The starting design was a 115-residue nanobody (VHH) modelled against a response regulator, where it sat across a helix near the target's C-terminus and the neighboring strand and loop. All structures and binding outcomes described here were computed predictions, and none came from an assay.

Target sequence: MTRVMIVDDSEESRLLLKDFLLAHNHDVVGEASDGIEAIEKYYSIKPELIFLDLVMPNLDGLSVLKKIRSQDHSSKIIVITGNDDQNIFNECTKLGVLAFLIKPFNLNDVLDIIYFSNEITLMK

Starting nanobody: QLQLVESGGGLVQAGGSMRLSCAASRNIDKFIVGWHRQAPGKQRELVAKIYKLMESDADSVKGRFTISRDNTKNTVYLQMNSLKVEDTAVYYCAAEVYRTIEEYWGQGTQVTVSS

The predicted pose of the binder on its target:
Amino acid sequence: MTRVMIVDDSEESRLLLKDFLLAHNHDVVGEASDGIEAIEKYYSIKPELIFLDLVMPNLDGLSVLKKIRSQDHSSKIIVITGNDDQNIFNECTKLGVLAFLIKPFNLNDVLDIIYFSNEITLMK
Amino acid sequence: QLQLVESGGGLVQAGGSMRLSCAASRNIDKFIVGWHRQAPGKQRELVAKIYKLMESDADSVKGRFTISRDNTKNTVYLQMNSLKVEDTAVYYCAAEVYRTIEEYWGQGTQVTVSS
Repeated sequence: MTRVMIVDDSEESRLLLKDFLLAHNHDVVGEASDGIEAIEKYYSIKPELIFLDLVMPNLDGLSVLKKIRSQDHSSKIIVITGNDDQNIFNECTKLGVLAFLIKPFNLNDVLDIIYFSNEITLMK
Repeated sequence: QLQLVESGGGLVQAGGSMRLSCAASRNIDKFIVGWHRQAPGKQRELVAKIYKLMESDADSVKGRFTISRDNTKNTVYLQMNSLKVEDTAVYYCAAEVYRTIEEYWGQGTQVTVSS
């Protein structure tokens, strides 16, 4: 069971992912709909794994990622995005994200990412 | 329907470095890609694997080998440093889809480490 936070401004997208994760025995310990809320909840909840949409109101996901990485290099971050901008991918990769999920994505890929991310932790 | 072609093998002196490439015939984003090796008289062993941006290496090569990928070229690399004679083997690239039995193998490339 992995403690997951979902950051996405689309309520429909958050609910779909949340219901899927709960059905597969993962704990959705937090949700945020904008970047400012995401940073506040990140510090209070300290999730193990974060699904982070880059496009959000108030403070975008890249800014959230940078803020988190300024203080924490160990949290597992998966980026969700609707586009394939190589400059954004390169920047996120330098900030240590584990994977990109390009919308629309297969929800089974979410399970594979979680299982593999936990397997790597155990191996090292 | 996935073809994998290994390249970059050959002869290298102990202590040296070598980079292997595994070129895929199409996008491999959904695949777990691994490098395996088989020395004469031994069982094939996993050396390193990569999925998305997550990678690991086996204890037998710990810290000496690095797996990486180039998303724009559908290619996975194995950087081998501080090579030892016991690293001599045929190196194979393999790709699989997690939660299926779908598995693909290249034909292999020989790496020979001389003293």

Residues are numbered sequentially along each chain, not by an antibody scheme. The binder's CDR2 supplied most of the interface: Lys49, Tyr51, Lys52, Leu53 and Met54 covered a largely nonpolar patch that included target Leu98, Phe100, Ile113 and Phe116. Ile32 of CDR1 also met target Phe116, while Tyr98 and Arg99 of CDR3 lay along the helix around target Asp112.

## Variant 1: p.Glu55Ile

Binder Glu55, in CDR2, only grazed target Ile120. With isoleucine there, the variant ranked worse than the start, which remained the working design. It could not be placed confidently on the target, so there was no evidence of a new hydrophobic contact.

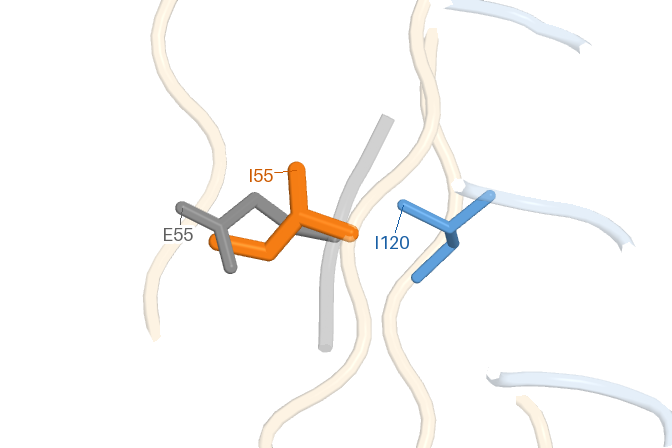
The p.Glu55Ile mutation on the earlier pose, with the old side chain gray, the new one orange and target Ile120 blue. The close-ups each come from a single predicted structure, whose polar contacts are dashed; the description keeps to bonds found in a majority of the models.

## Variant 2: p.Leu53Asn

Binder Leu53 nestled against target Thr93, Leu98 and Phe100, and shared a backbone hydrogen bond with that leucine. Asparagine was disfavored by the calculation, and no reliable pose emerged. Although similar in size, its polar amide probably suited these mostly nonpolar neighbors poorly.

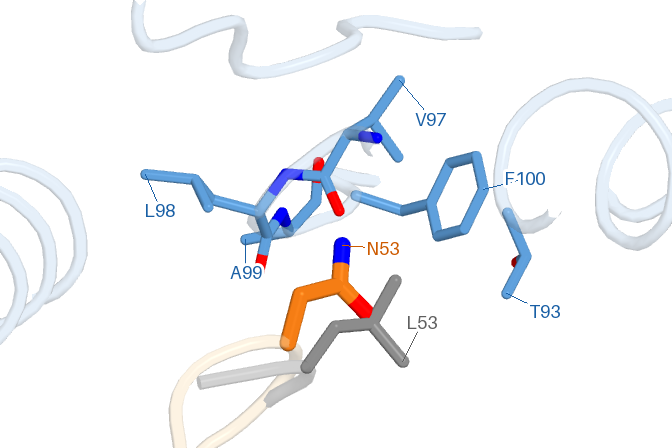
The p.Leu53Asn mutation on the earlier pose, near target Thr93, Leu98 and Phe100.

## Variant 3: p.Tyr51Trp and p.Arg99Lys

Binder Tyr51 lay against target Asp112, Ile113 and Phe116. Binder Arg99 formed a salt bridge with Asp112 and touched target Asn108, hydrogen bonding to its backbone. The pair was inferior by the score, and its placement was uncertain. Tryptophan's bulk or lysine's more limited hydrogen bonding could have been responsible.

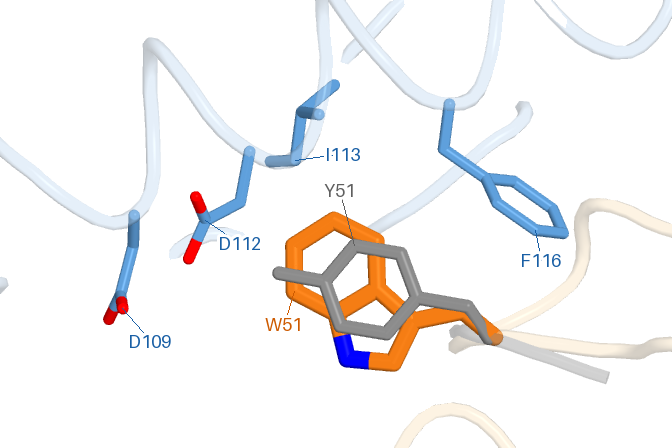
The p.Tyr51Trp mutation beside target Asp109, Asp112, Ile113 and Phe116.

## Variant 4: p.Lys52Val

Valine replaced binder Lys52, which rested on target Ala99. This variant ranked worse and gave no dependable pose. A short, β-branched side chain may have lacked lysine's reach or altered the CDR2 turn.

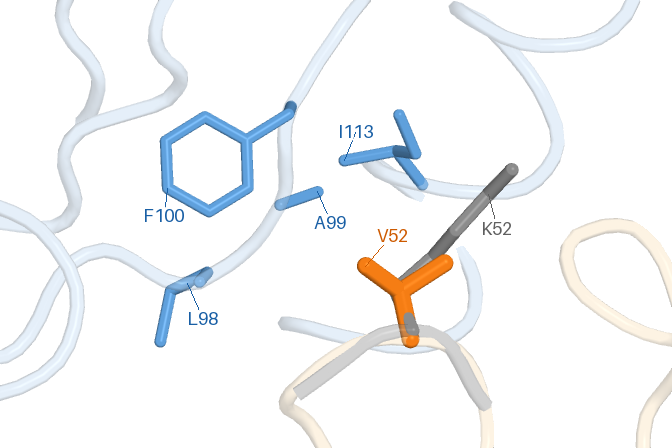
The p.Lys52Val mutation on the earlier pose, with target Leu98, Ala99, Phe100 and Ile113.

## Variant 5: p.Asp57Leu

Binder Asp57, in CDR2, had no persistent contact with the target. The calculation disfavored leucine there and left the complex poorly defined. The interface contacts did not explain the loss.

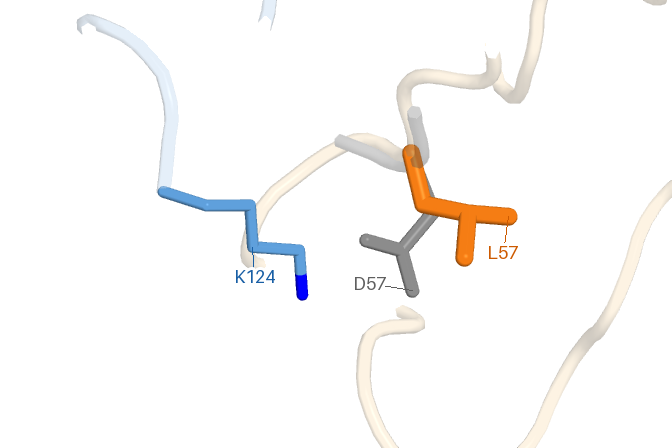
The p.Asp57Leu mutation on the earlier pose, with target Lys124.

## Variant 6: p.Glu55Phe

An aromatic ring replaced binder Glu55, at the fringe of target Ile120. The result was inferior by the score, with no trustworthy placement. As with isoleucine, extra hydrophobic surface seemed to offer nothing at this rim position.

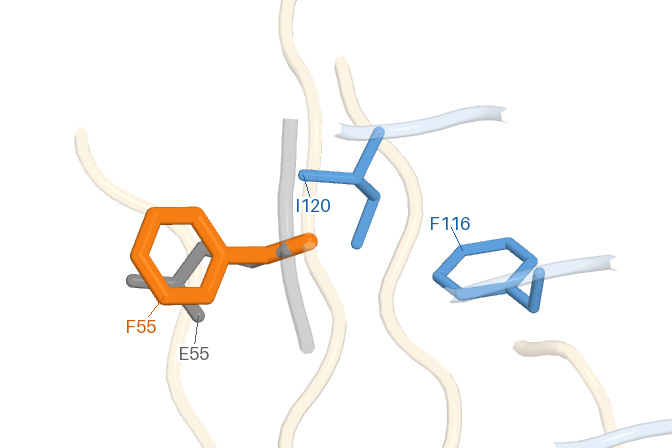
The p.Glu55Phe mutation on the earlier pose, near target Phe116 and Ile120.

## Variant 7: p.Lys49His and p.Met54Tyr

Binder Lys49 touched target Phe116 and paired its charge with Glu119, while binder Met54 reached among target Leu98, Ile113, Phe116, Ser117 and Ile120. Together the mutations ranked worse, and the new contacts could not be established. Histidine, shorter and mostly neutral, may have lost the salt bridge, or tyrosine may have been too bulky for methionine's place.

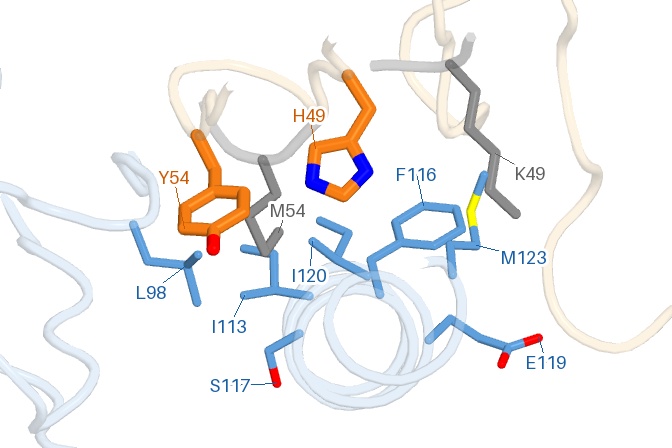
The p.Lys49His and p.Met54Tyr mutations among target Leu98, Ile113, Phe116, Glu119 and Ile120.

## Variant 8: p.Leu53Met and p.Arg99Leu

Binder Leu53 contacted target Thr93, Leu98 and Phe100, and binder Arg99 engaged target Asn108 and Asp112. This combination was disfavored by the calculation, which found no convincing pose. Leucine could not supply arginine's polar side-chain bonds, and methionine may have fitted less snugly, but the two effects were not separated.

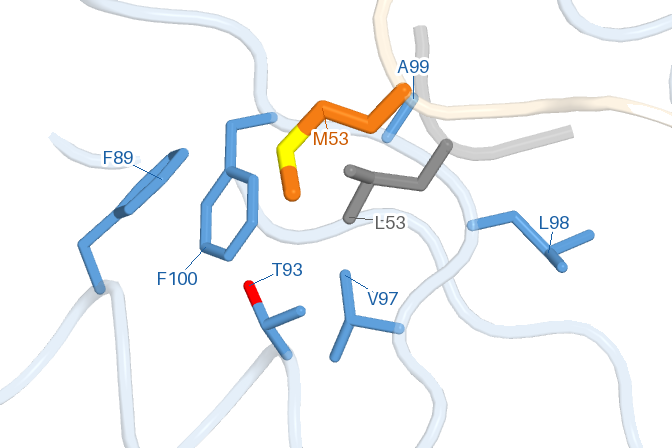
The p.Leu53Met mutation near target Phe89, Thr93, Leu98 and Phe100.

## Variant 9: p.Asp57Gly

This mutation removed the side chain of binder Asp57, which had no regular target partner. It ranked worse, leaving the binding geometry unclear. Since leucine had also lost ground, bulk alone was an unlikely cause, and aspartate perhaps supported the loop's shape.

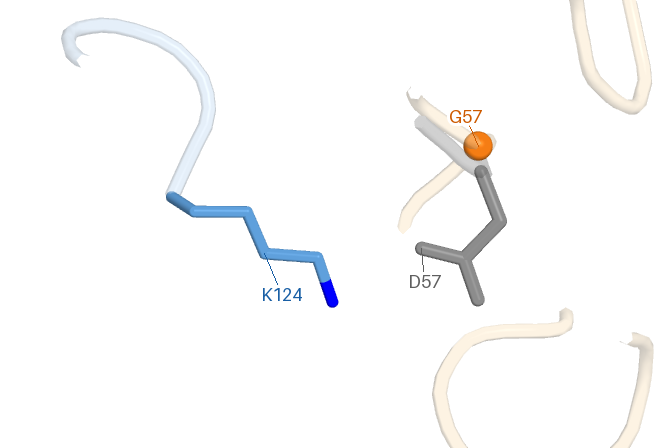
The p.Asp57Gly mutation on the earlier pose, with target Lys124.

## Variant 10: p.Tyr51His and p.Met54Val

Binder Tyr51 and Met54 both covered target Ile113 and Phe116, among other neighbors. The variant with smaller residues at both positions was inferior by the score and lacked a reliable pose. Either mutation could have left this hydrophobic surface underfilled.

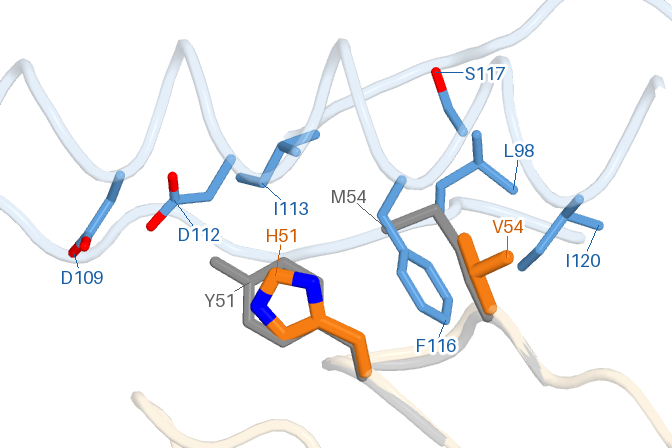
The p.Tyr51His and p.Met54Val mutations on the earlier pose, with target Leu98, Asp112, Ile113 and Phe116.

## Variant 11: p.Glu55Thr and p.Asp57Tyr

Two acidic binder residues changed: Glu55, which brushed target Ile120, and Asp57, which made no lasting contact. The pair ranked worse and could not be positioned with confidence. Losing negative charge may have mattered, although the contacts offered no explanation.

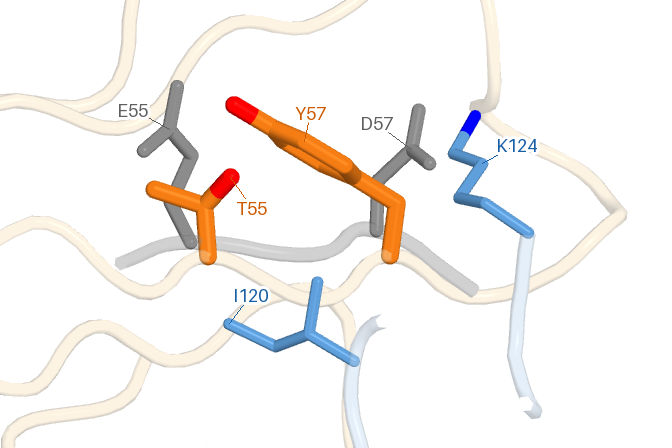
The p.Glu55Thr and p.Asp57Tyr mutations on the earlier pose, with target Ile120 and Lys124.

## Variant 12: p.Leu53Tyr

Tyrosine took the place of binder Leu53 among target Thr93, Leu98 and Phe100. The calculation disfavored it and produced no clear arrangement. Taken with asparagine, this suggested a site suited to a nonpolar side chain of moderate size.

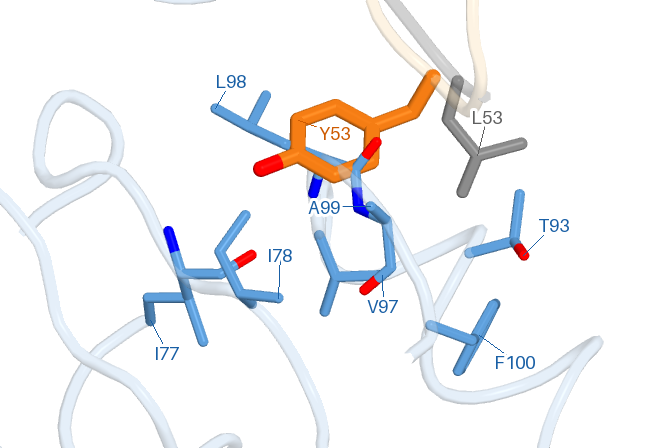
The p.Leu53Tyr mutation on the earlier pose, near target Thr93, Val97, Leu98 and Phe100.

## Variant 13: p.Asp57Tyr

Binder Asp57, outside the regular contact surface, was now changed to tyrosine alone. The variant was inferior by the score, and its pose was uncertain. Three very different replacements had thus fared alike, suggesting an indirect role for aspartate. The start was still the working design.

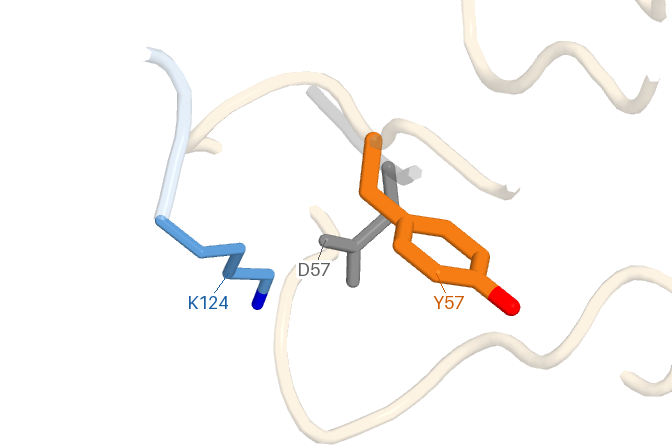
The p.Asp57Tyr mutation on the earlier pose, with target Lys124.

## Variant 14: p.Tyr98Phe

Binder Tyr98 leaned on target Asp112 and Tyr115, and the mutation removed only its hydroxyl. This variant ranked far better and became the working design. Phe98 kept both contacts and added target Phe116, while binder Ser56 came against target Ile120. With Arg99 as its neighbor in CDR3, the less polar ring may have settled more readily against the helix's aromatic residues.

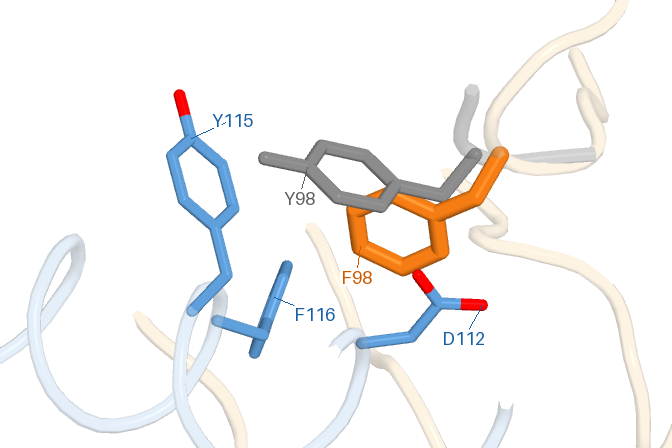
The p.Tyr98Phe mutation beside target Asp112, Tyr115 and Phe116.

## Variant 15: p.Phe98Tyr and p.Arg99Ser

Binder Phe98, touching target Asp112, Tyr115 and Phe116, reverted to tyrosine. Binder Arg99, which contacted target Asn108 and formed the salt bridge with Asp112, became serine. The pair was superior by the score and was carried forward as the working design.

Binder Ser99 fitted against target Asn108 and Leu111 and hydrogen bonded to Asp112 through both backbone and side chain. Binder Tyr98 lay on target Tyr115 and made a backbone hydrogen bond to Asp112. Elsewhere, binder Ile32 gained contact with target Tyr115 and Phe116, while binder Ser56 left target Ile120.

The small serine probably let CDR3 approach closely enough to exchange a salt bridge for a set of hydrogen bonds. Because the reversion left p.Arg99Ser as the only difference from the start, the overall gain belonged to that mutation.

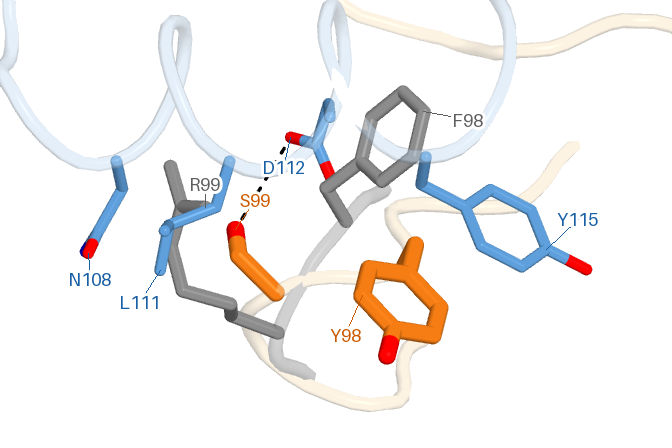
The p.Phe98Tyr and p.Arg99Ser mutations, with the old binder laid onto the new pose, near target Asn108, Leu111, Asp112 and Tyr115.

## Variant 16: p.Ile32Val and p.Ile50Val

Binder Ile32 contacted target Tyr115 and Phe116, whereas binder Ile50 only skimmed Phe116. Shortening each by one carbon gave a variant that ranked far worse than the working design. Val32 kept Phe116 but lost Tyr115, Val50 made no consistent contact, and binder Ser99 lost its packing against target Asn108 and Leu111. Reduced hydrophobic support may have shifted CDR3, though neither mutation was tested alone.

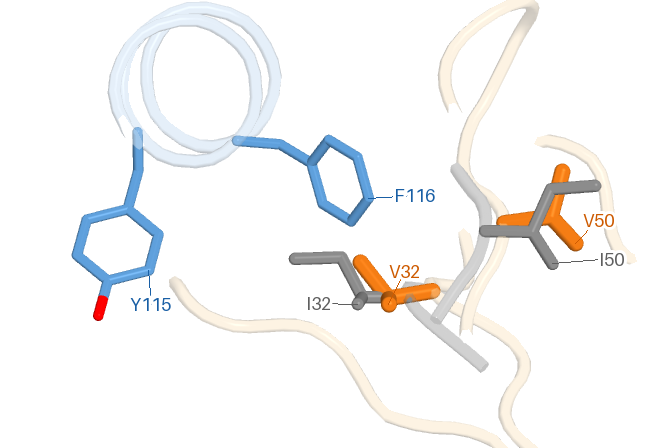
The p.Ile32Val and p.Ile50Val mutations with target Tyr115 and Phe116.

## Variant 17: p.Lys30Phe and p.Glu55Ile

Binder Lys30, in CDR1, had no stable target partner, and binder Glu55 lightly touched target Phe116 and Ile120. The calculation strongly disfavored the pair and could not place it reliably. The loss echoed the earlier result for p.Glu55Ile and suggested a preference for polar residues at the rim, but the share due to p.Lys30Phe was unknown.

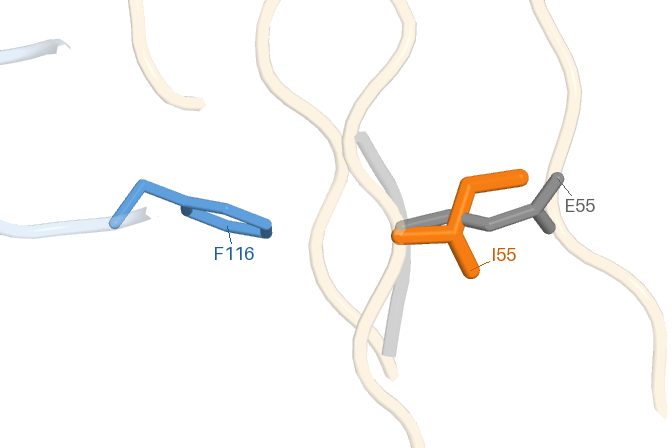
The p.Glu55Ile mutation on the earlier pose, beside target Phe116.

## Variant 18: p.Asp29Asn

Binder Asp29, a CDR1 residue without sustained target contact, became its neutral amide. The variant ranked about the same, and the working design was kept. Asn29 also stayed off the target, so this charge appeared to matter little.

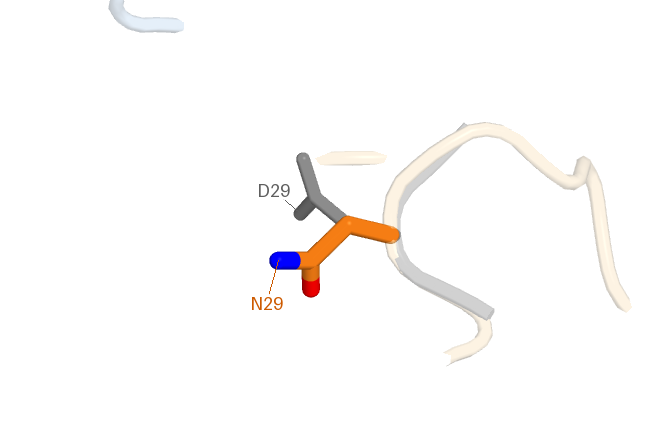
The p.Asp29Asn mutation, with no target residue near enough to be drawn.

## Variant 19: p.Tyr98Arg

Binder Tyr98 rested on target Tyr115 and made a backbone hydrogen bond to Asp112. Arginine was far inferior by the score and was not retained. It still touched Tyr115, but the backbone bond disappeared. Binder Ile32 also lost Tyr115, and binder Ser99 lost its contact with target Asn108 and a hydrogen bond to Asp112. An aromatic ring here probably helped hold the surrounding contacts in register.

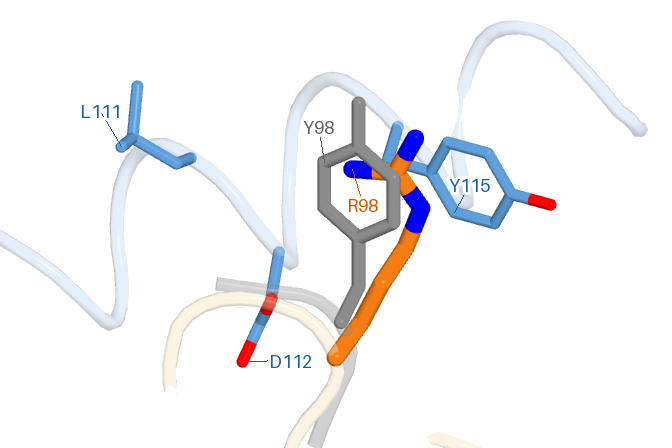
The p.Tyr98Arg mutation near target Leu111, Asp112 and Tyr115.

## The final design and the target's preferences

The best design was variant 15, which differed from the start only by p.Arg99Ser. It ranked far better than the start, although its interface was predicted with only moderate confidence.

Final nanobody: QLQLVESGGGLVQAGGSMRLSCAASRNIDKFIVGWHRQAPGKQRELVAKIYKLMESDADSVKGRFTISRDNTKNTVYLQMNSLKVEDTAVYYCAAEVYSTIEEYWGQGTQVTVSS

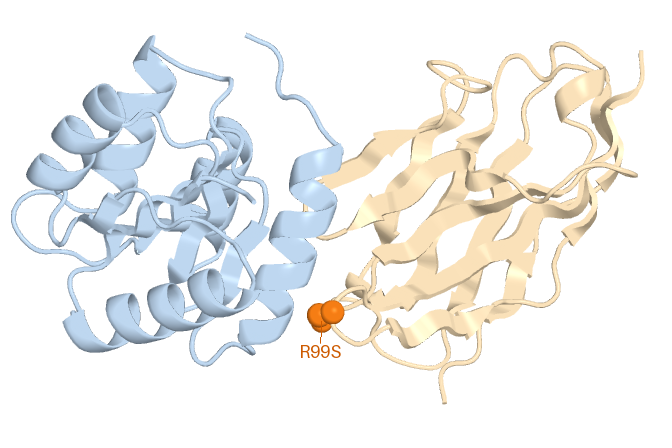
The whole final complex, with the target pale blue, the binder pale orange and the side chain introduced by p.Arg99Ser as orange spheres.

The predictions favored a closely fitted hydrophobic center in CDR2. Binder Leu53 supplied a medium-sized aliphatic side chain for target Thr93, Val97, Leu98 and Phe100, flexible Met54 filled the space between target Leu98 and the helix, and aromatic Tyr51 covered target Ile113 and Phe116. Binder Lys52 reached target Ala99, binder Lys49 paired with target Glu119, and Ile32 of CDR1 spanned target Tyr115 and Phe116. The preferences at binder positions 32, 49, 51 and 54 were less certain, since these changed only in pairs.

In CDR3, the calculation favored an aromatic residue at position 98, against target Tyr115, followed by a small hydrogen-bonding serine facing target Asp112. That arrangement ranked above both designs that led earlier with an arginine salt bridge. The predictions argued against resizing the central side chains, putting asparagine at binder position 53 or arginine at 98, making binder Glu55 hydrophobic, and replacing binder Asp57, even though those last two residues had little or no contact with the target.